Target, a bacterial protein containing a response regulatory domain: MMRQVEGGYHILLVEDDLADAGLVRIALRRGRHTVNLHHAKDSTEAFAFLRRIGPNHAQAPRPHLILLDLNLPGRSGHEILQELKGDNTLRGIPVIVLSTSEAERDIVRSYNLGANSFISKPMDADEFAQHIHIMETYWFDIVRLPAA

Starting design, a 94-residue minibinder: SKFVTEEEKEETVAQGEKINARAKRILKRPAGDEEARKDPEMRELARKGRETKRKINLLMFLLAEPGLSKEDRKEYVNQLKEAIEVQKKIIAQI

The site comprised two neighbouring stretches of the target. One ran from Asp17 to Arg30 and was mostly helical, with nonpolar Leu18, Ala19, Leu23 and Ile26 among charged residues. The other ran from a loop at Lys121–Asp124 into a helix at Ala125–Ala129, with Thr100 nearby. The starting binder engaged this surface mainly through its third helix. Its Arg54, Lys55 and Glu65 formed salt bridges with target Asp20, Asp17 and Arg30, respectively, while its Leu58, Leu59, Phe61 and Leu62 provided nonpolar contacts. All structures and binding changes described here came from computational prediction, not from laboratory measurement.

## Variant 1: R54T, N57L

R54T and N57L, applied to the starting design, yielded a much looser predicted binder. Binder Arg54 had paired with target Asp20, hydrogen-bonded to the Pro122 backbone and lain against Thr100, Lys121 and Met123, whereas binder Asn57 had only grazed the target. The variant could not be placed reliably. Threonine is short and uncharged, so losing the arginine was the more plausible cause, although the changes were not separated.

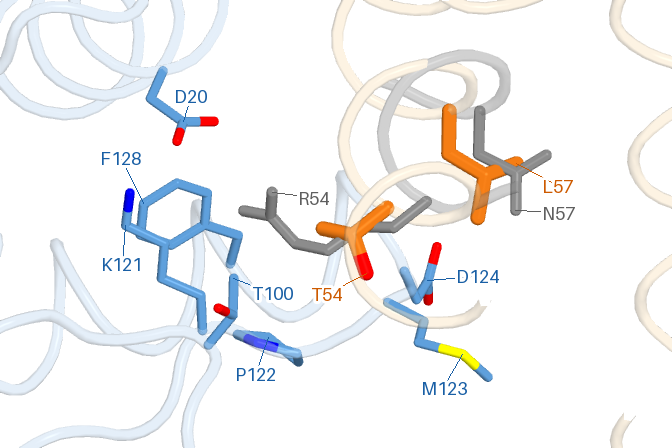
R54T and N57L near target Asp20, Pro122 and Met123, with old side chains in gray, new ones in orange and target residues in blue. Only one of the repeated predictions is pictured each time, with dashes for its possible hydrogen bonds; the text goes by what most predictions agree on, which may be fewer bonds.

## Variant 2: K53Y, L59Y

The affinity of the K53Y, L59Y variant was estimated to be higher than that of the starting design. Binder Tyr53 rested against target Met123, which the lysine had hardly reached, and Tyr59 kept the leucine's contact with target Ala19. Binder Asn57 gained a hydrogen bond to the Met123 backbone, and Leu58 and Phe61 reached target Ala125 and Ile26, respectively, although Leu62 lost target Leu23. An aromatic ring suits methionine's flexible, nonpolar side chain, which may have contributed. Both changes were carried forward.

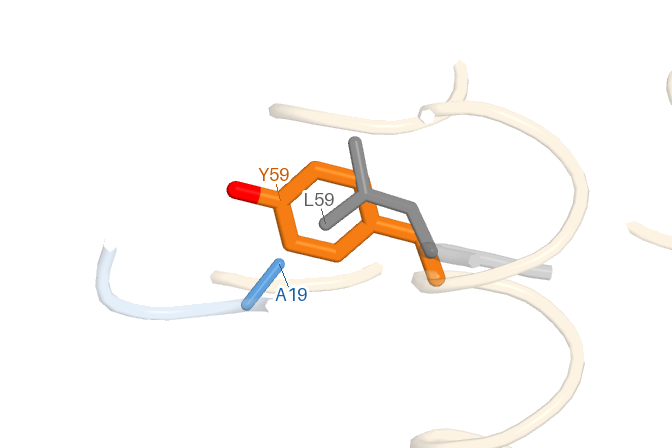
L59Y beside target Ala19.

## Variant 3: L62I, E75L

The L62I, E75L variant was predicted to bind more avidly than the best design so far. Binder Leu62 had touched target Ala19 and Gly22; isoleucine kept these and added Leu23 and Ile26, suggesting that its branching fitted this face of the target helix better. In the binder's fourth helix, Leu75 only brushed target Leu18, where Glu75 had by then lacked any consistent contact, but Tyr76 and Gln79 now settled against that residue. Binder Leu58 also reached target Phe128, while Asn57 lost its hydrogen bond. Both changes were kept.

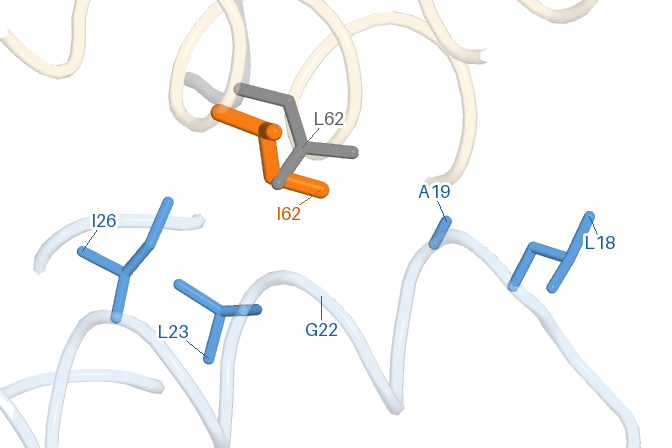
L62I with target Ala19, Gly22, Leu23 and Ile26.

## Variant 4: R54Y, L58T

Predicted affinity after R54Y and L58T was reduced relative to the best design so far. Binder Tyr54 hydrogen-bonded to target Asp20 and touched Met123 and Asp124, but lacked the arginine's salt bridge and its bond to the Pro122 backbone. The smaller Thr58 retained target Ala19 and Leu23 while losing Asp20, Ala125 and Phe128. Either the missing charge or the sparser packing could have been responsible, and neither change was kept.

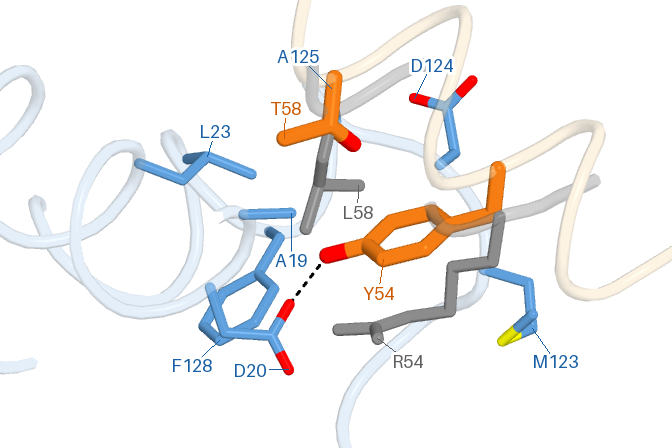
R54Y and L58T with target Ala19, Asp20, Leu23, Met123 and Asp124.

## Variant 5: Y59Q, Y76L

Introducing Y59Q and Y76L yielded a far looser predicted binder than the best design so far. Binder Gln59 scarcely met target Ala19, against which the tyrosine had packed, while Leu76 preserved the contact with target Leu18. Further away, binder Phe61 lost target Asp126 and Ala129, and Ile62 lost Ile26, although Asn57 gained a hydrogen bond to target Asp124. Removing both rings may have shifted how the binder sat on the site. The variant was discarded.

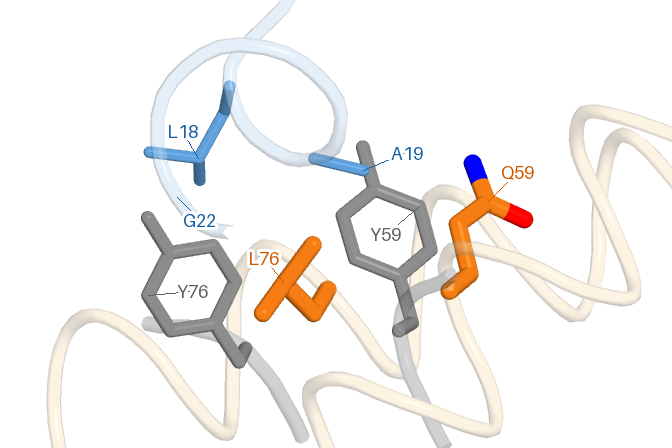
Y76L and Y59Q near target Leu18, Ala19 and Gly22.

## Variant 6: R54L, Y76H

The R54L, Y76H variant's affinity was estimated to be far below that of the best design so far, and no dependable complex emerged. Leucine at binder position 54 could supply neither the charge for target Asp20 nor the hydrogen bond to Pro122. Histidine at 76 offered a more polar partner for target Leu18. The result was consistent with a need for Arg54, without isolating it.

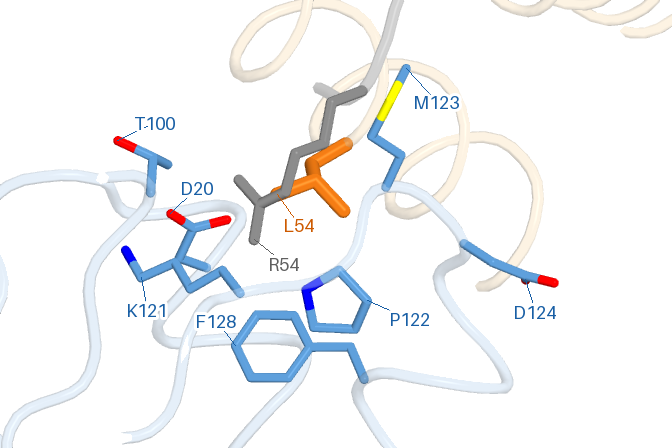
R54L near target Asp20, Lys121, Pro122 and Met123.

## Variant 7: R54P, F61R, E65K

With R54P, F61R and E65K, the binder was expected to bind much less avidly than the best design so far. Its placement was uncertain, but each change had a plausible cost. Proline removed the salt bridge to target Asp20 and tends to disrupt helices. Binder Arg61 put a charge where a ring had covered target Leu23, Ala125 and Ala129. Binder Lys65 reversed the charge of a residue that had paired with target Arg29 and Arg30.

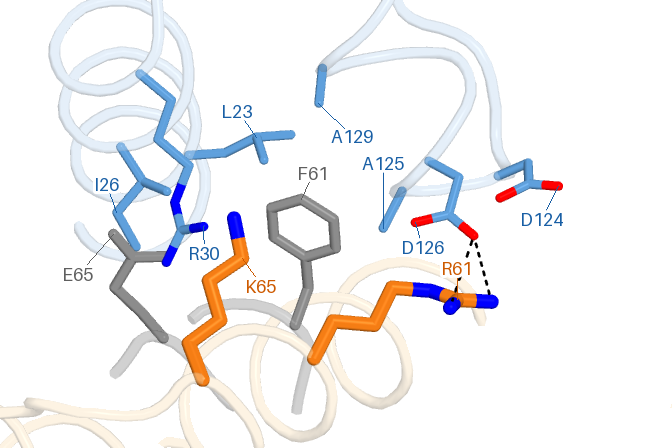
F61R and E65K with target Leu23, Ile26, Arg30, Ala125 and Asp126.

## Variant 8: F61Y, Q79N

Computed affinity after F61Y and Q79N was essentially unchanged. Binder Tyr61 kept the phenylalanine's contacts with target Leu23, Arg30, Ala125, Asp126 and Ala129, and added a hydrogen bond to Arg30. Binder Asn79 still touched target Leu18, now joined by Tyr59 and Leu75. The new hydrogen bond brought no evident gain, perhaps because exposed polar groups are already well satisfied by water. The best design so far was retained.

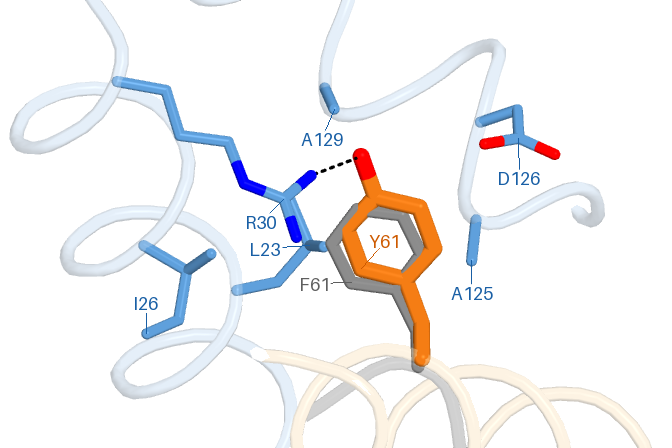
F61Y with target Leu23, Arg30, Ala125, Asp126 and Ala129.

## Variant 9: K55N, I62Y

K55N and I62Y, applied to the best design so far, yielded a much looser predicted binder with no well-defined position on the target. Asparagine at binder position 55 could not replace the lysine's salt bridge to target Asp17. Tyrosine at 62 may have been too bulky for the space that isoleucine had filled against target Ala19, Gly22, Leu23 and Ile26.

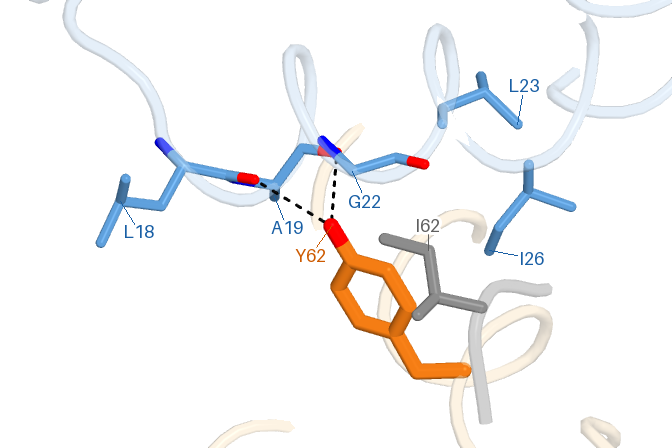
I62Y with target Ala19, Gly22, Leu23 and Ile26.

## Variant 10: R50M, K55W, I62L

The R50M, K55W, I62L variant was estimated to have far lower affinity than the best design so far, and its complex could not be modelled with confidence. Binder Arg50 had only skimmed target Met123, and leucine at 62 had been accommodated in earlier designs. Suspicion therefore fell mainly on Trp55, which put a large neutral ring in place of the charge paired with target Asp17.

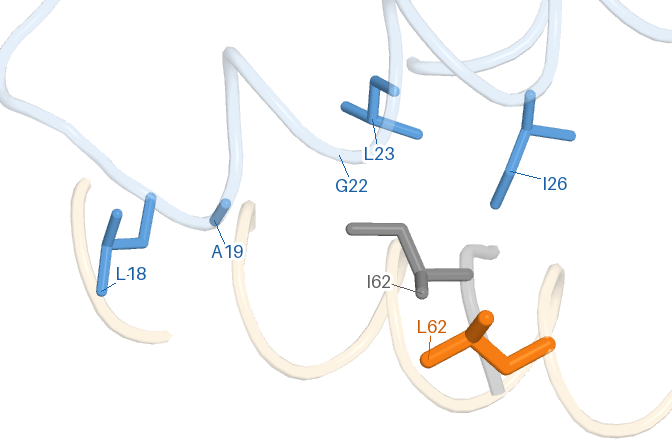
I62L near target Ala19, Gly22, Leu23 and Ile26.

## Variant 11: R50E, K55L, Y76Q

The variant carrying R50E, K55L and Y76Q was predicted to bind far less avidly than the best design so far. Again, no reliable binding geometry was found. Binder Leu55 removed the charge opposite target Asp17, Gln76 replaced a ring that had rested on target Leu18, and Glu50 reversed a peripheral charge. Loss of Lys55 was the feature shared with variants 9 and 10.

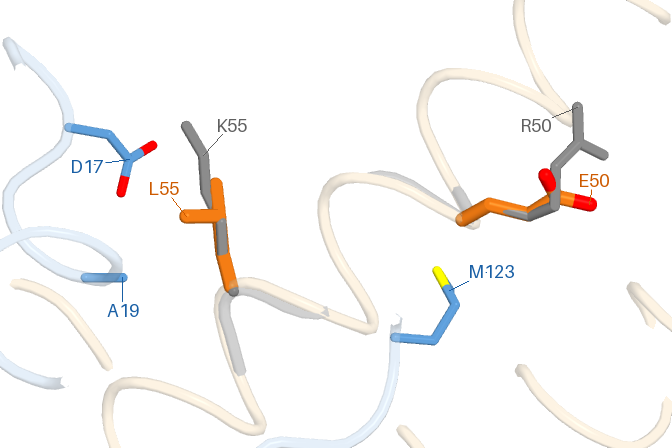
K55L and R50E near target Asp17, Ala19 and Met123, with the variant laid onto the earlier design's pose.

## Variant 12: R50E, F61W

Predicted affinity after R50E and F61W remained about the same as for the best design so far. Binder Glu50, like the arginine, made only glancing contact with target Met123, suggesting that R50E alone did not explain variant 11. Binder Trp61 kept most of the phenylalanine's packing, reached target Ile26 and hydrogen-bonded to Asp126. These gains may have been offset as binder Leu58 lost target Phe128 and Tyr76 lost Leu18. Neither change was adopted.

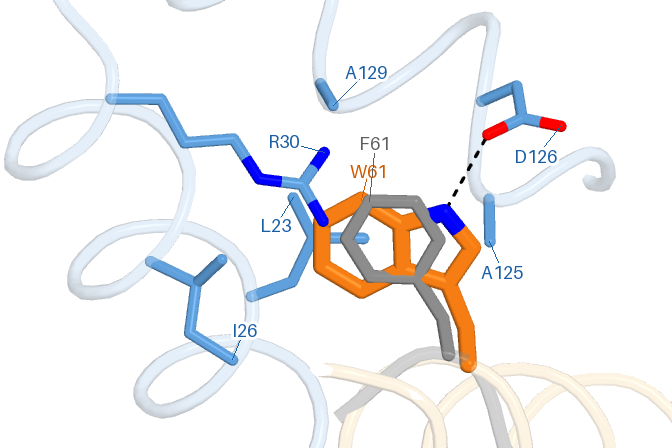
F61W with target Leu23, Ile26, Arg30, Ala125 and Asp126.

## Variant 13: R25K, G32A, F61Y

R25K, G32A and F61Y together yielded a predicted binder roughly equivalent to the best design so far. Binder positions 25, in the first helix, and 32, in a loop, had no lasting target contact before or after. Tyr61 again preserved the ring's packing and hydrogen-bonded to target Arg30. As in variant 8, the hydroxyl appeared tolerated but not beneficial by itself, and the changes were not kept.

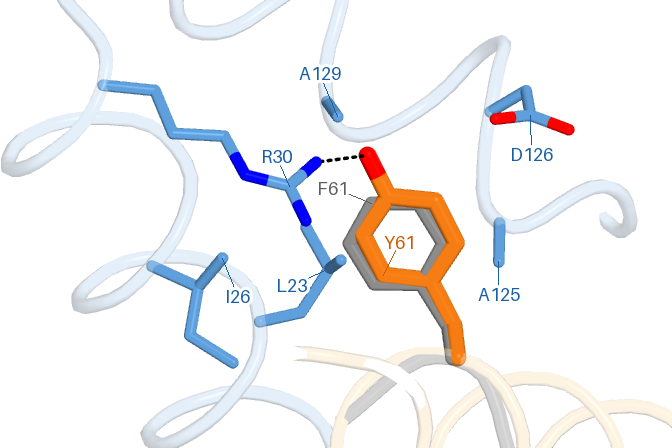
F61Y near target Leu23, Arg30 and Asp126.

## Variant 14: K55R, L58N, F61Y

The affinity of the K55R, L58N, F61Y variant was estimated to exceed that of the best design so far. Binder Arg55 maintained the salt bridge to target Asp17 and also lay against Ala19. Asn58 gave up the leucine's contacts with target Ala125 and Phe128, but retained Ala19 and Leu23 and hydrogen-bonded to Asp20. Tyr61 bonded to target Arg30 and touched Ile26, while binder Tyr76 lost target Leu18.

Because F61Y had appeared neutral twice, the gain more likely involved position 55, position 58 or the combination. An amide at 58 could satisfy the target's carboxylate in a way that leucine could not, and threonine in variant 4 had not. All three changes were carried forward.

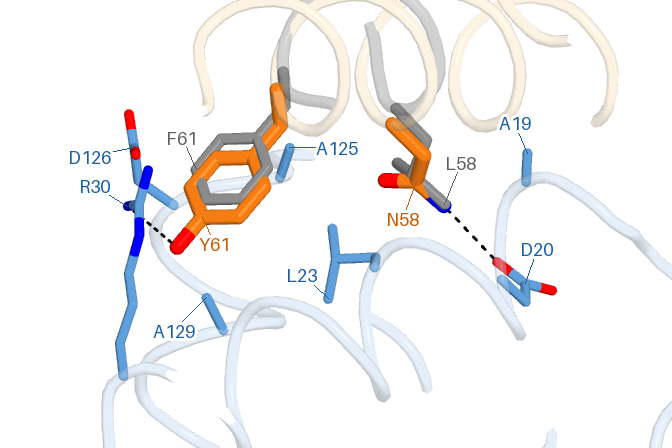
F61Y and L58N with target Ala19, Asp20, Leu23 and Arg30.

## Variant 15: R55Q, Y59T, I62K

The R55Q, Y59T, I62K variant was expected to bind much less avidly than the best design so far, and it could not be positioned reliably. Binder Gln55 lacked the charge to pair with target Asp17, and Thr59 offered less surface to Ala19. Lys62 brought a charge to the nonpolar patch around target Leu23 and Ile26. Any of these could have contributed.

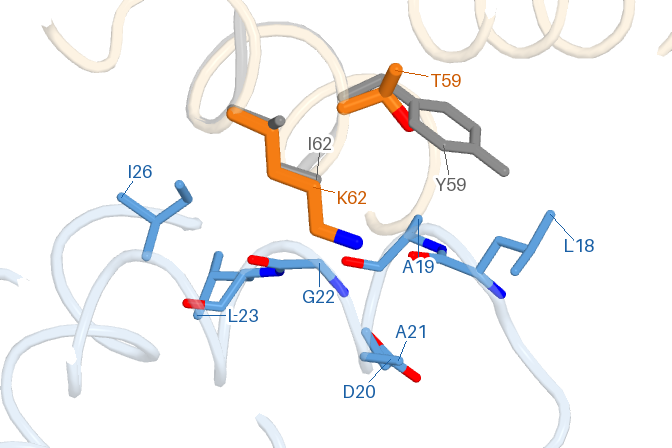
I62K and Y59T near target Ala19, Gly22, Leu23 and Ile26, with the variant laid onto the earlier design's pose.

## Variant 16: E10A, L27Y, E65A

Modelled affinity after E10A, L27Y and E65A was close to that of the best design so far. Binder positions 10 and 27, both in the first helix, made no consistent target contact. Ala65 still touched target Ile26 but lost the glutamate's salt bridge to Arg30, and binder Tyr61 lost target Asp126. That salt bridge, at the edge of the site, thus seemed dispensable. The changes were not adopted.

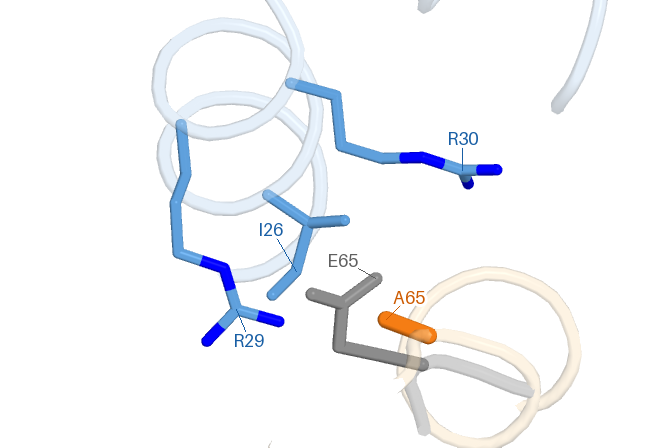
E65A with target Ile26, Arg29 and Arg30.

## Variant 17: Y61E, I62Y

Y61E and I62Y, applied to the best design so far, yielded a far looser predicted binder with no trustworthy placement. Binder Glu61 replaced the ring spanning target Leu23, Ile26, Ala125 and Ala129 with a negative charge near Asp126. Tyr62 may have crowded the target helix, as suspected in variant 9, though it was never tested alone.

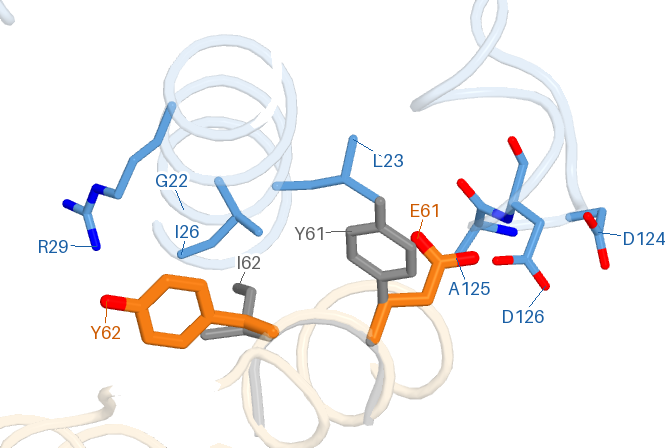
Y61E and I62Y near target Gly22, Leu23, Ile26 and Asp126, with the variant laid onto the earlier design's pose.

## Final design and requirements of the site

Variant 14 was the best design overall, with a confidently modelled interface and a predicted affinity far above that of the starting design. It carried K53Y, K55R, L58N, L59Y, F61Y, L62I and E75L.

Final sequence: SKFVTEEEKEETVAQGEKINARAKRILKRPAGDEEARKDPEMRELARKGRETYRRINNYMYILAEPGLSKEDRKLYVNQLKEAIEVQKKIIAQI

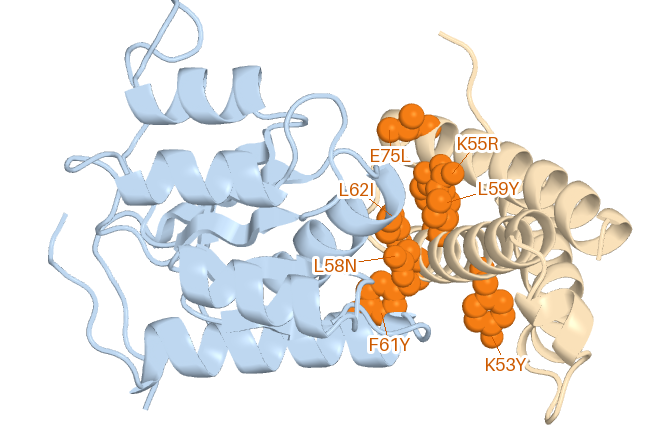
The final complex, with the target in pale blue, the binder in pale orange and side chains that differ from the start as orange spheres.

The predictions favored an interface carried by the binder's third helix, with positive charges facing the target's aspartates: arginine at 54 for Asp20 and the Pro122 backbone, and arginine or lysine at 55 for Asp17. Position 58 accepted leucine or, in the best design, an asparagine bonded to Asp20. They also favored an aromatic ring at 61, bridging target Leu23 and Ala125, and a medium-sized aliphatic residue at 62, preferably isoleucine, against target Gly22, Leu23 and Ile26. Tyrosines at 53 and 59, covering target Met123 and Ala19, were favored as a pair. Binder positions 50 and 65 appeared more permissive.

Changes were always made in combination, so these assignments remained inferences. The predictions consistently disfavored variants that removed the positive charge at 54 or 55, put a small or mid-sized polar residue at 59, placed a charge at 61 or 62, or introduced a bulky ring at 62.